Biochemist: The binder covers a patch of strands and adjoining loops, with both aromatic and charged side chains, on a DUF3768 domain-containing protein from Roseobacteraceae.

The target is: MLHLQGIGRLARRLGHLEQDDRQMGPPGDLRQLPLRSLRGDTTLAWEIDKPFRTKRIRRLNDAFRHGEVMHGTVVITEGIQSLGDDCIAAILAKIAEFDDFSEANDPHGEHDFGAFSHAGAKIFWKIDYFDRDLKYHSPDAANPDVTQRVLSVMLASEY

The starting helical minibinder is: MLIKEILEIAEENGKDESLNEYLRFVVLTGAKALYRHAEKNGKVSKEFARFIYSYLEYYGGEFEKVRDLIEKARELIEELEKQ

Predicted complex (target, then binder):
């Protein structure tokens, strides 16, 4: 239940979209931009390019969580904040160094999710891909010019 | 009550040991965000429902086991658009 507060804060940062119907016009309307159509319109070309796209997305995610790029936002939940600054810094360092990826936690190979224990608590982290206005999912996660990455950090008990 | 139904499906998926940890996280995160938003605000905006749908579709849409949940999220958008 409490990790919903972290997602709720993400939704609240985008919540200004709820109050402005003009921003949700034809280009921003989810009905007008089907995700499957974007992914599947060039199926043959997609199959040829997919390993390179996956590797590029993975490198962008790794660079972001390592602190090598500034084109993203870090969001922590109330539970993470309550641990104090030293603990938060240690958790972010562990996220930066995380390399325990497997089929179970990384089925896309993008390095966009992980879990670990810190001081007796289980921590989840996730990188999500938004468009630059934080209104919708990114049109191309492999292109940082059109993507705003958001790293969310939460306690498993908040989940 | 589609939001409650979405949460129930996601909680069933979250208990399914045949789903990987990634998918269980994605479905629970999306469904609980809808529920919490509705609980706090008394309703869910069309824009937030579309955001949650895009989240579920992007990270989970390739996996047949979560297709029912994603379809329910799409139905929620259609329901909200009638209002």
């Amino acid at each position: 239940m409490l990790h919903l507060q972290g997602i709720g804060r993400l939704a609240r940062r985008l919540g200004h979209l709820e109050q402005d119907d003009r921003q949700m016009g034809p280009p921003g309307d989810l009905r007008q931009l089907p995700l499957r159509s974007l992914r599947g319109d060039t199926t043959l070309a997609w199959e040829i390019d997919k390993p390179f796209r996956t590797k590029r997305i993975r490198r962008l995610n790794d660079a972001f969580r390592h602190g090598e790029v500034m084109h993203g936002t870090v969001v922590i939940t109330e539970g993470i904040q309550s641990l104090g600054d030293d603990c938060i810094a240690a958790i972010l360092a562990k996220i930066a160094e995380f390399d325990d990826f497997s089929e179970a936690n990384d089925p896309h190979g993008e390095h966009d999710f992980g879990a670990f224990s810190h001081a007796g608590a289980k921590i989840f982290w996730k990188i999500d891909y938004f468009d630059r206005d934080l209104k919708y999912h990114s049109p191309d996660a492999a292109n940082p010019d059109v993507t705003q990455r958001v790293l969310s950090v939460m306690l498993a008990s908040e989940y | 009550m589609l939001i409650k139904e979405i949460l129930e499906i996601a909680e069933e998926n979250g208990k399914d040991e045949s789903l990987n940890e990634y998918l269980r996280f994605v479905v629970l995160t999306g469904a609980k965000a809808l529920y919490r938003h509705a609980e706090k605000n008394g309703k869910v905006s069309k824009e937030f429902a579309r955001f949650i749908y895009s989240y579920l579709e992007y990270y989970g849409g390739e996996f047949e086991k979560v297709r029912d949940l994603i379809e329910k999220a799409r139905e929620l958008i259609e329901e909200l658009e009638k209002q």

Structural biologist: All structures and binding effects here are computed, not measured. Each round mutates the current lead, the best design so far, and is compared with it.

Biochemist: What does Asn20→Ser do?

Structural biologist: Binder Asn20, in the loop before helix 2, rests against target Ala104. The predicted effect is positive, and the mutation is kept. Serine holds that contact and adds a hydrogen bond to the Ala104 backbone, while binder Glu21 and Tyr22 lose their backbone bonds to it. The short hydroxyl side chain may anchor this loop better.

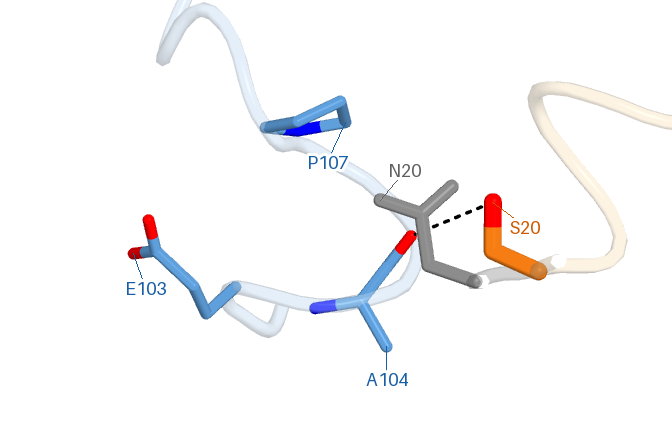
Asn20→Ser near target Glu103, Ala104 and Pro107, with the old side chain gray, the new one orange and target residues blue. Dashes in these pictures mark polar contacts in a single prediction; the description keeps to bonds found in a majority of the models.

Biochemist: And Glu62→Asp?

Structural biologist: Glu62, in the loop after binder helix 3, only grazes target His108. The predicted effect is strongly negative, with no reliable placement of the binder. So faint a contact doesn't explain the loss.

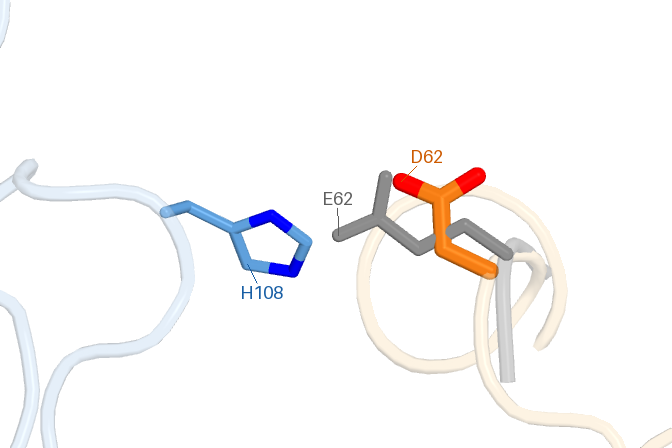
Glu62→Asp overlaid on the earlier pose, beside target His108.

Biochemist: What about Phe25→Trp/Tyr59→Met?

Structural biologist: Phe25, on helix 2, lies against target Phe113, Phe124, Lys126, Met154 and Tyr159. Tyr59, on helix 3, hydrogen-bonds to target Lys126 and Asp128. Together the mutations have a large negative predicted effect, and no convincing complex emerges. Tryptophan may be too bulky and methionine lacks the hydroxyl, but either could be responsible.

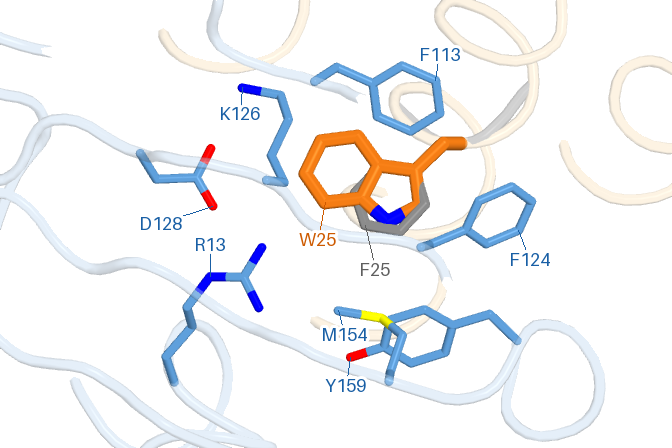
Phe25→Trp on the earlier pose, among target Phe113, Phe124, Lys126 and Met154.

Biochemist: How does Tyr22→Ser/Tyr58→His fare?

Structural biologist: Tyr22, on helix 2, hydrogen-bonds to target Asp112 and nestles among Pro107, His108 and Phe113. Tyr58, on helix 3, bonds to target Glu110 and touches Tyr129 and His137. The prediction is sharply negative, leaving the binding mode uncertain. Both replacements are smaller and probably give up packing and polar reach.

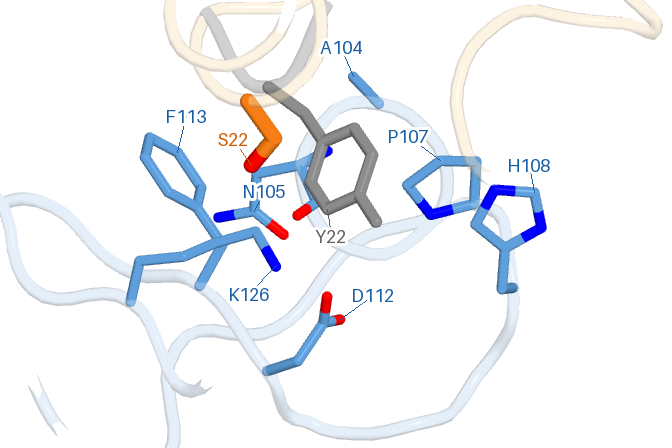
Tyr22→Ser on the earlier pose, with target Pro107, His108, Asp112 and Phe113.

Biochemist: And Tyr59→Asp?

Structural biologist: Besides its hydrogen bonds, binder Tyr59 packs against target Lys126 and Tyr129. The predicted effect is heavily negative, with no dependable pose. Aspartate removes the ring and would put negative charge near target Asp128. This suggests the site needs tyrosine's ring and hydroxyl, which methionine also lacks.

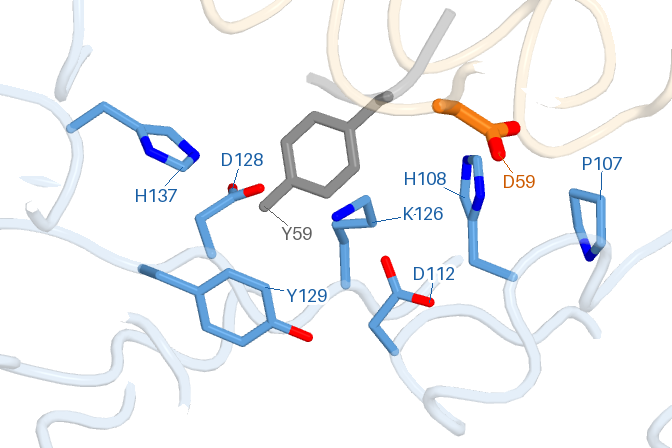
Tyr59→Asp on the earlier pose, near target Lys126, Asp128 and Tyr129.

Biochemist: What happens with Phe51→Leu/Tyr59→Asp?

Structural biologist: Phe51, on helix 3, meets target Leu14, Leu17, Phe130, Tyr136 and His137, while binder Tyr59 bonds to the same lysine and aspartate. Again the predicted effect is strongly negative and the placement unresolved. Tyr59→Asp does that alone, so we learn little about leucine.

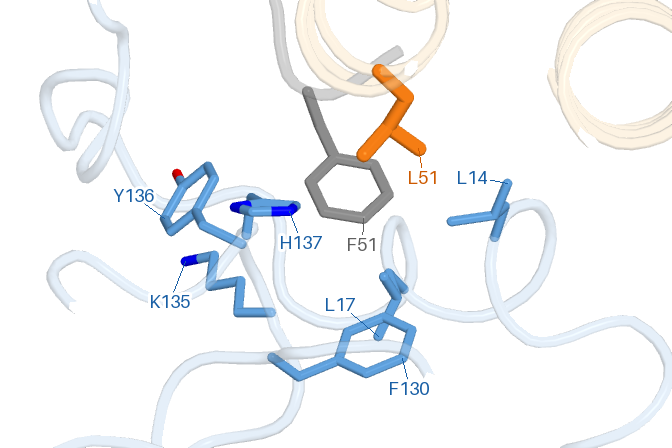
Phe51→Leu on the earlier pose, facing target Leu14, Phe130 and Tyr136.

Biochemist: And Tyr22→Val/Phe48→Ile?

Structural biologist: Binder Tyr22 fills its niche by target Asp112, and Phe48, on helix 3, touches target Leu14, Gly15 and Glu18. A large negative effect is predicted, without a trustworthy complex. Valine cannot replace the hydroxyl's bond, and both beta-branched replacements may weaken their helices.

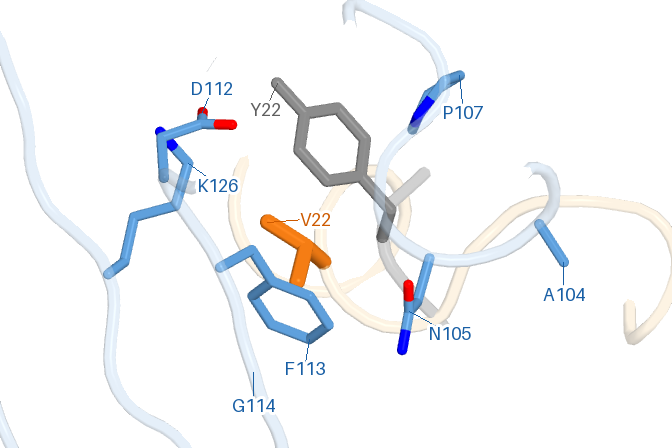
Tyr22→Val on the earlier pose, by target Pro107, Asp112 and Phe113.

Biochemist: What does Gly14→Ala change?

Structural biologist: Gly14, in binder helix 1, has no persistent target contact. The predicted effect is positive, so Ala14 joins Ser20 in the current lead. Alanine makes no lasting contact either, but the pose moves: binder Lys32 gains packing with target Tyr159, while binder Phe48 and Phe51 leave target Leu14. Alanine favors helices more than glycine does, so the benefit may come through the binder's fold.

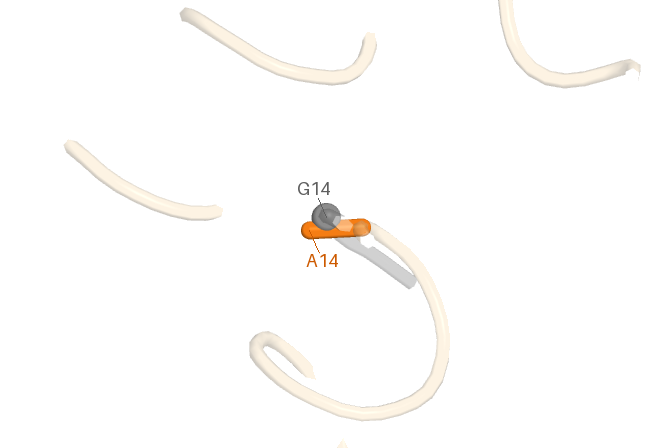
Gly14→Ala with the old binder overlaid on the new pose, and no target residue close enough to draw.

Biochemist: How about Glu21→Gln?

Structural biologist: Glu21, on helix 2, forms a salt bridge with target Lys122 and touches Phe113 and Phe124. Here the predicted effect is negative. Glutamine retains only the Phe113 contact, and binder Lys32 loses its new packing. Since the size hardly changes, the missing charge is the likely cause.

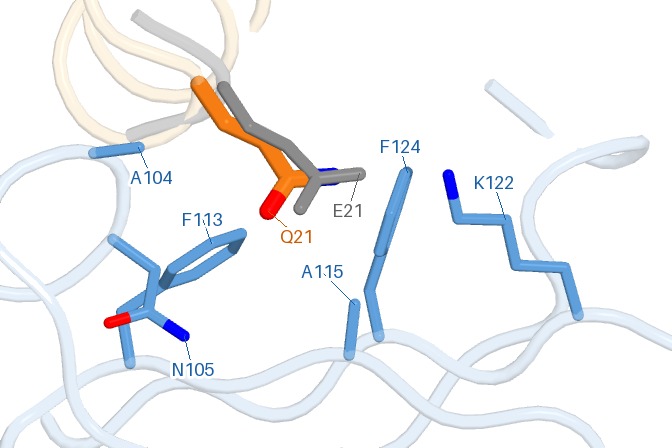
Glu21→Gln beside target Phe113, Lys122 and Phe124.

Biochemist: And Tyr22→Leu/Phe48→Tyr?

Structural biologist: Binder Tyr22 still bonds to target Asp112, whereas binder Phe48 now just brushes target Leu4 and Ala11. The pair is strongly negative in the predictions. In a shifted pose, Leu22 touches target Pro107, Phe113 and Lys126 but loses Asp112, and Tyr48 meets target Leu2. Binder Tyr59 also loses its bond to target Asp128. Hydrophobic packing alone may be insufficient at position 22, though no round isolates it.

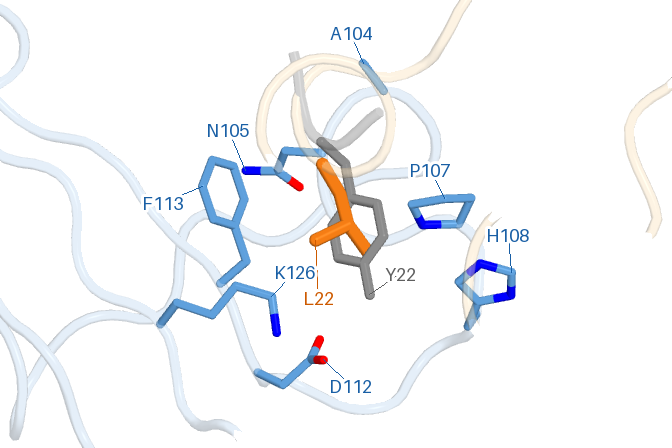
Tyr22→Leu among target Pro107, Asp112, Phe113 and Lys126.

Biochemist: What comes of Glu21→Arg/Arg24→Tyr?

Structural biologist: Binder Glu21 pairs with target Lys122, and Arg24, a helical turn along, skims target Tyr159. The predicted effect is severely negative, and no pose is credible. Arginine at 21 would face a like charge, which fits the glutamine result, although Tyr24 may contribute.

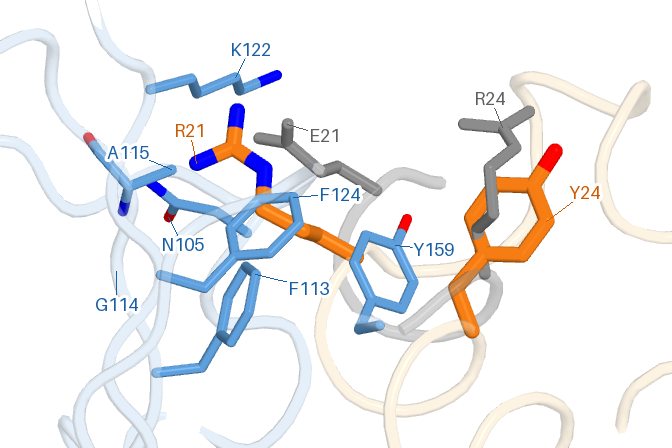
Glu21→Arg/Arg24→Tyr on the earlier pose, near target Phe113, Lys122 and Tyr159.

Biochemist: And Arg36→Ile/Phe63→Tyr?

Structural biologist: Arg36, on helix 2, lightly touches target Gln5, Glu158 and Tyr159. Binder loop residue Phe63 rests on target Pro107 and His108. This round has a large negative predicted effect. The binder shifts, Ile36 has no stable partner, and Tyr63 keeps only His108. Losing the packing against proline may matter, but the two mutations can't be separated.

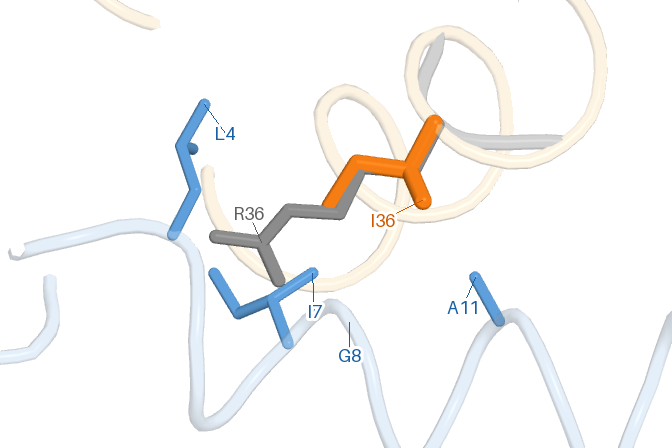
Arg36→Ile near target Leu4, Ile7 and Ala11, with the old binder on the new pose.

Biochemist: What about Glu47→Leu?

Structural biologist: Glu47, on binder helix 3, scarcely reaches target Tyr136. The predicted effect is negative. Leucine does pack against Tyr136, in an altered pose, so an added contact is no guarantee of improvement. Perhaps this edge of the interface suits an acidic group better.

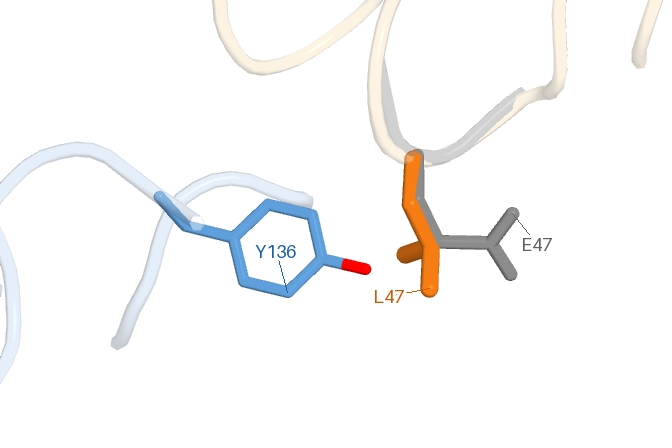
Glu47→Leu beside target Tyr136, with the old binder on the new pose.

Biochemist: And Glu47→His/Glu62→Tyr?

Structural biologist: Binder Glu47 has that same faint contact, while Glu62 in the current lead forms a salt bridge with target Lys50 and a hydrogen bond to His108. The prediction comes out negative. As the binder moves, His47 bonds to the target backbone from Glu18 to Asp21, and Tyr62 meets target Gln32. These gains may not repay the lost salt bridge and the lost bond from binder Tyr59 to target Lys126.

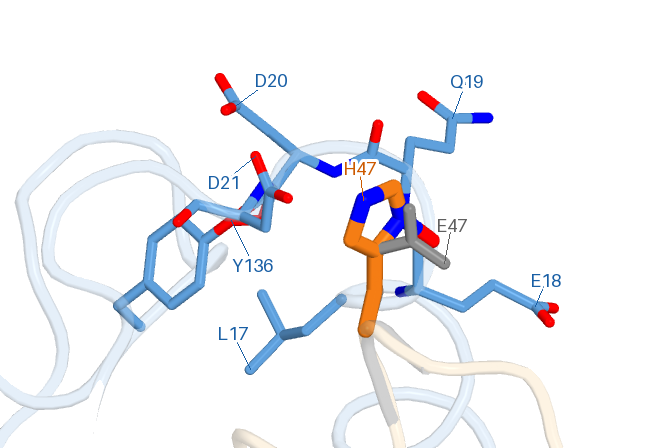
Glu47→His by target Leu17 through Asp21, with the old binder on the new pose.

Biochemist: How does Ala33→Trp/Glu47→Trp turn out?

Structural biologist: Ala33, on helix 2, sits against target Leu4, and binder Glu47 lies at the fringe of target Tyr136. The predicted effect is negative by a wide margin. Trp47 packs against target Leu17 and Tyr136, but Trp33 only grazes target Asp128 and Phe130, and binder Lys32 lets go of target Tyr159. The added bulk plausibly forces the accompanying shift in pose.

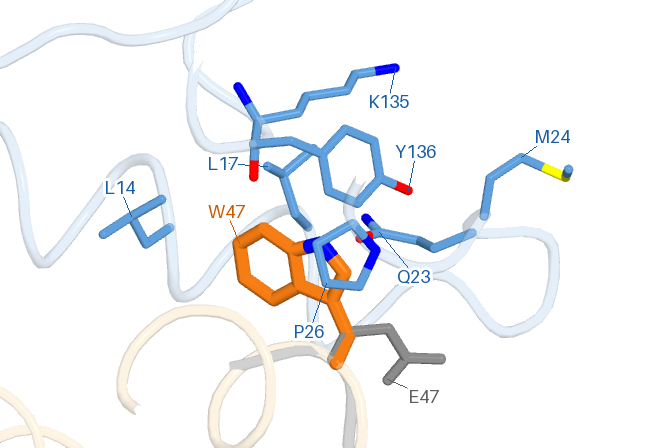
Glu47→Trp near target Leu17 and Tyr136, with the old binder on the new pose.

Biochemist: And Glu47→Asp/Tyr58→Phe?

Structural biologist: Binder Glu47 brushes target Tyr136, while binder Tyr58 bonds to target Glu110 and packs against Tyr129 and His137. A strongly negative effect is predicted. The pose changes, Asp47 skims target Asp21 and Met24, and Phe58 keeps only target Tyr129, which binder Tyr59 no longer packs against. Removing the hydroxyl that binds Glu110 is a plausible cause, though it isn't tested alone.

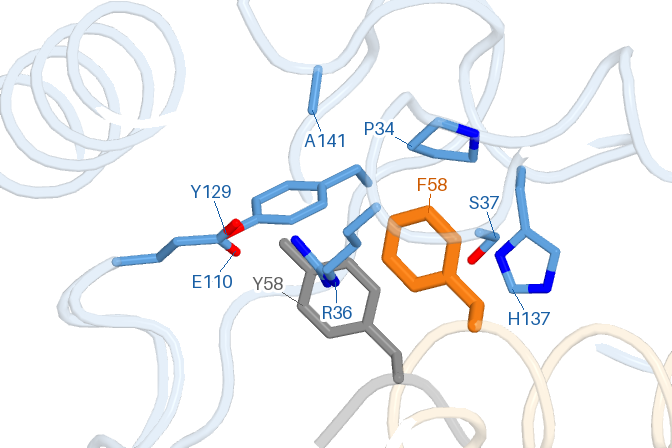
Tyr58→Phe with target Glu110, Tyr129 and His137.

Biochemist: What does Phe51→Gly do?

Structural biologist: Binder Phe51 now lies against target Leu4, Phe130 and Tyr136. Its removal has a negative predicted effect. Glycine makes no consistent contact, and the binder repositions. It probably leaves a hydrophobic patch uncovered and may loosen helix 3.

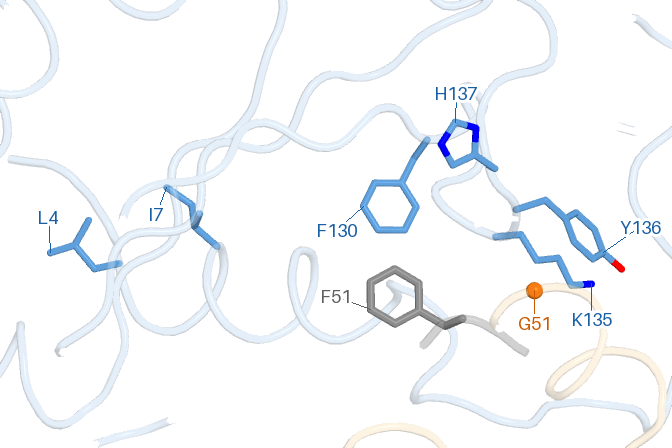
Phe51→Gly facing target Leu4, Phe130 and Tyr136, with the old binder on the new pose.

Biochemist: And Glu47→Asp/Ser54→Gln?

Structural biologist: Both sit on helix 3, in marginal contact with target Tyr136 and His137 respectively. The predicted effect is positive, and both are carried forward. Asp47 forms a salt bridge with target Lys135 and a hydrogen bond to Tyr136. Gln54 packs against target Tyr136 and His137 and bonds to the latter's backbone, while binder Arg50 also meets Tyr136. Together they seem to secure this target loop. Because Asp47 is tolerated here, suspicion for the earlier loss falls more on Tyr58→Phe.

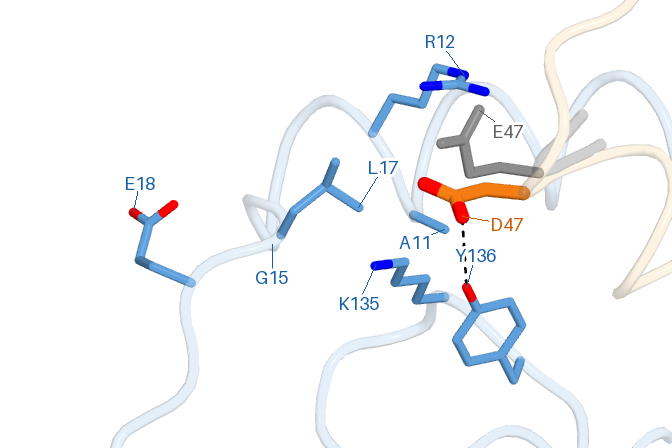
Glu47→Asp beside target Lys135 and Tyr136.

Biochemist: Which design is best overall?

Structural biologist: The one carrying Gly14→Ala/Asn20→Ser/Glu47→Asp/Ser54→Gln. Against the start, the predicted effect is strongly positive, and its interface is modelled with confidence.

Its sequence is: MLIKEILEIAEENAKDESLSEYLRFVVLTGAKALYRHAEKNGKVSKDFARFIYQYLEYYGGEFEKVRDLIEKARELIEELEKQ

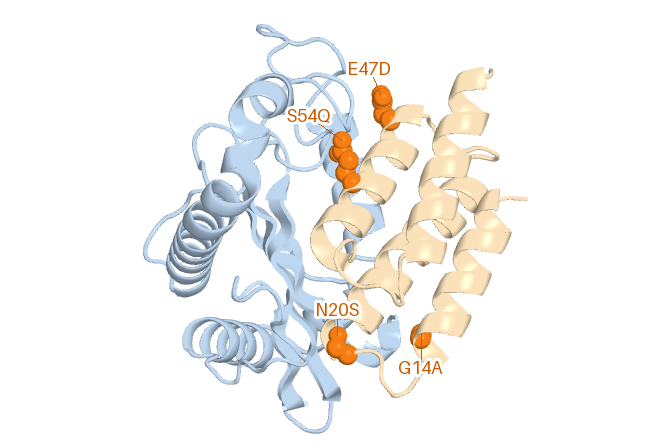
The final complex, with the target pale blue, the binder pale orange and side chains that differ from the start as orange spheres.

Biochemist: So what does this target want from a binder?

Structural biologist: The predictions favor an aromatic core with well-placed hydroxyls: binder Tyr22, Tyr58 and Tyr59 bonding to target Asp112, Glu110 and the Lys126–Asp128 pair, respectively. Binder Phe25 covers target Phe113 and Phe124, binder Phe51 covers target Phe130 and Tyr136, and binder Phe63 rests on target Pro107. Among these, only positions 51 and 59 are tested by single mutations.

Around that core, they favor an acid at 21 facing target Lys122, glutamate at 62 near target Lys50, serine at 20, and Asp47 with Gln54 along the target's Lys135–His137 loop. Away from the interface, they prefer helix-forming alanine to glycine at 14. They argue against trimming the aromatics, neutralizing or reversing the charge at 21, and putting bulky or hydrophobic side chains at 47, even when those add contacts.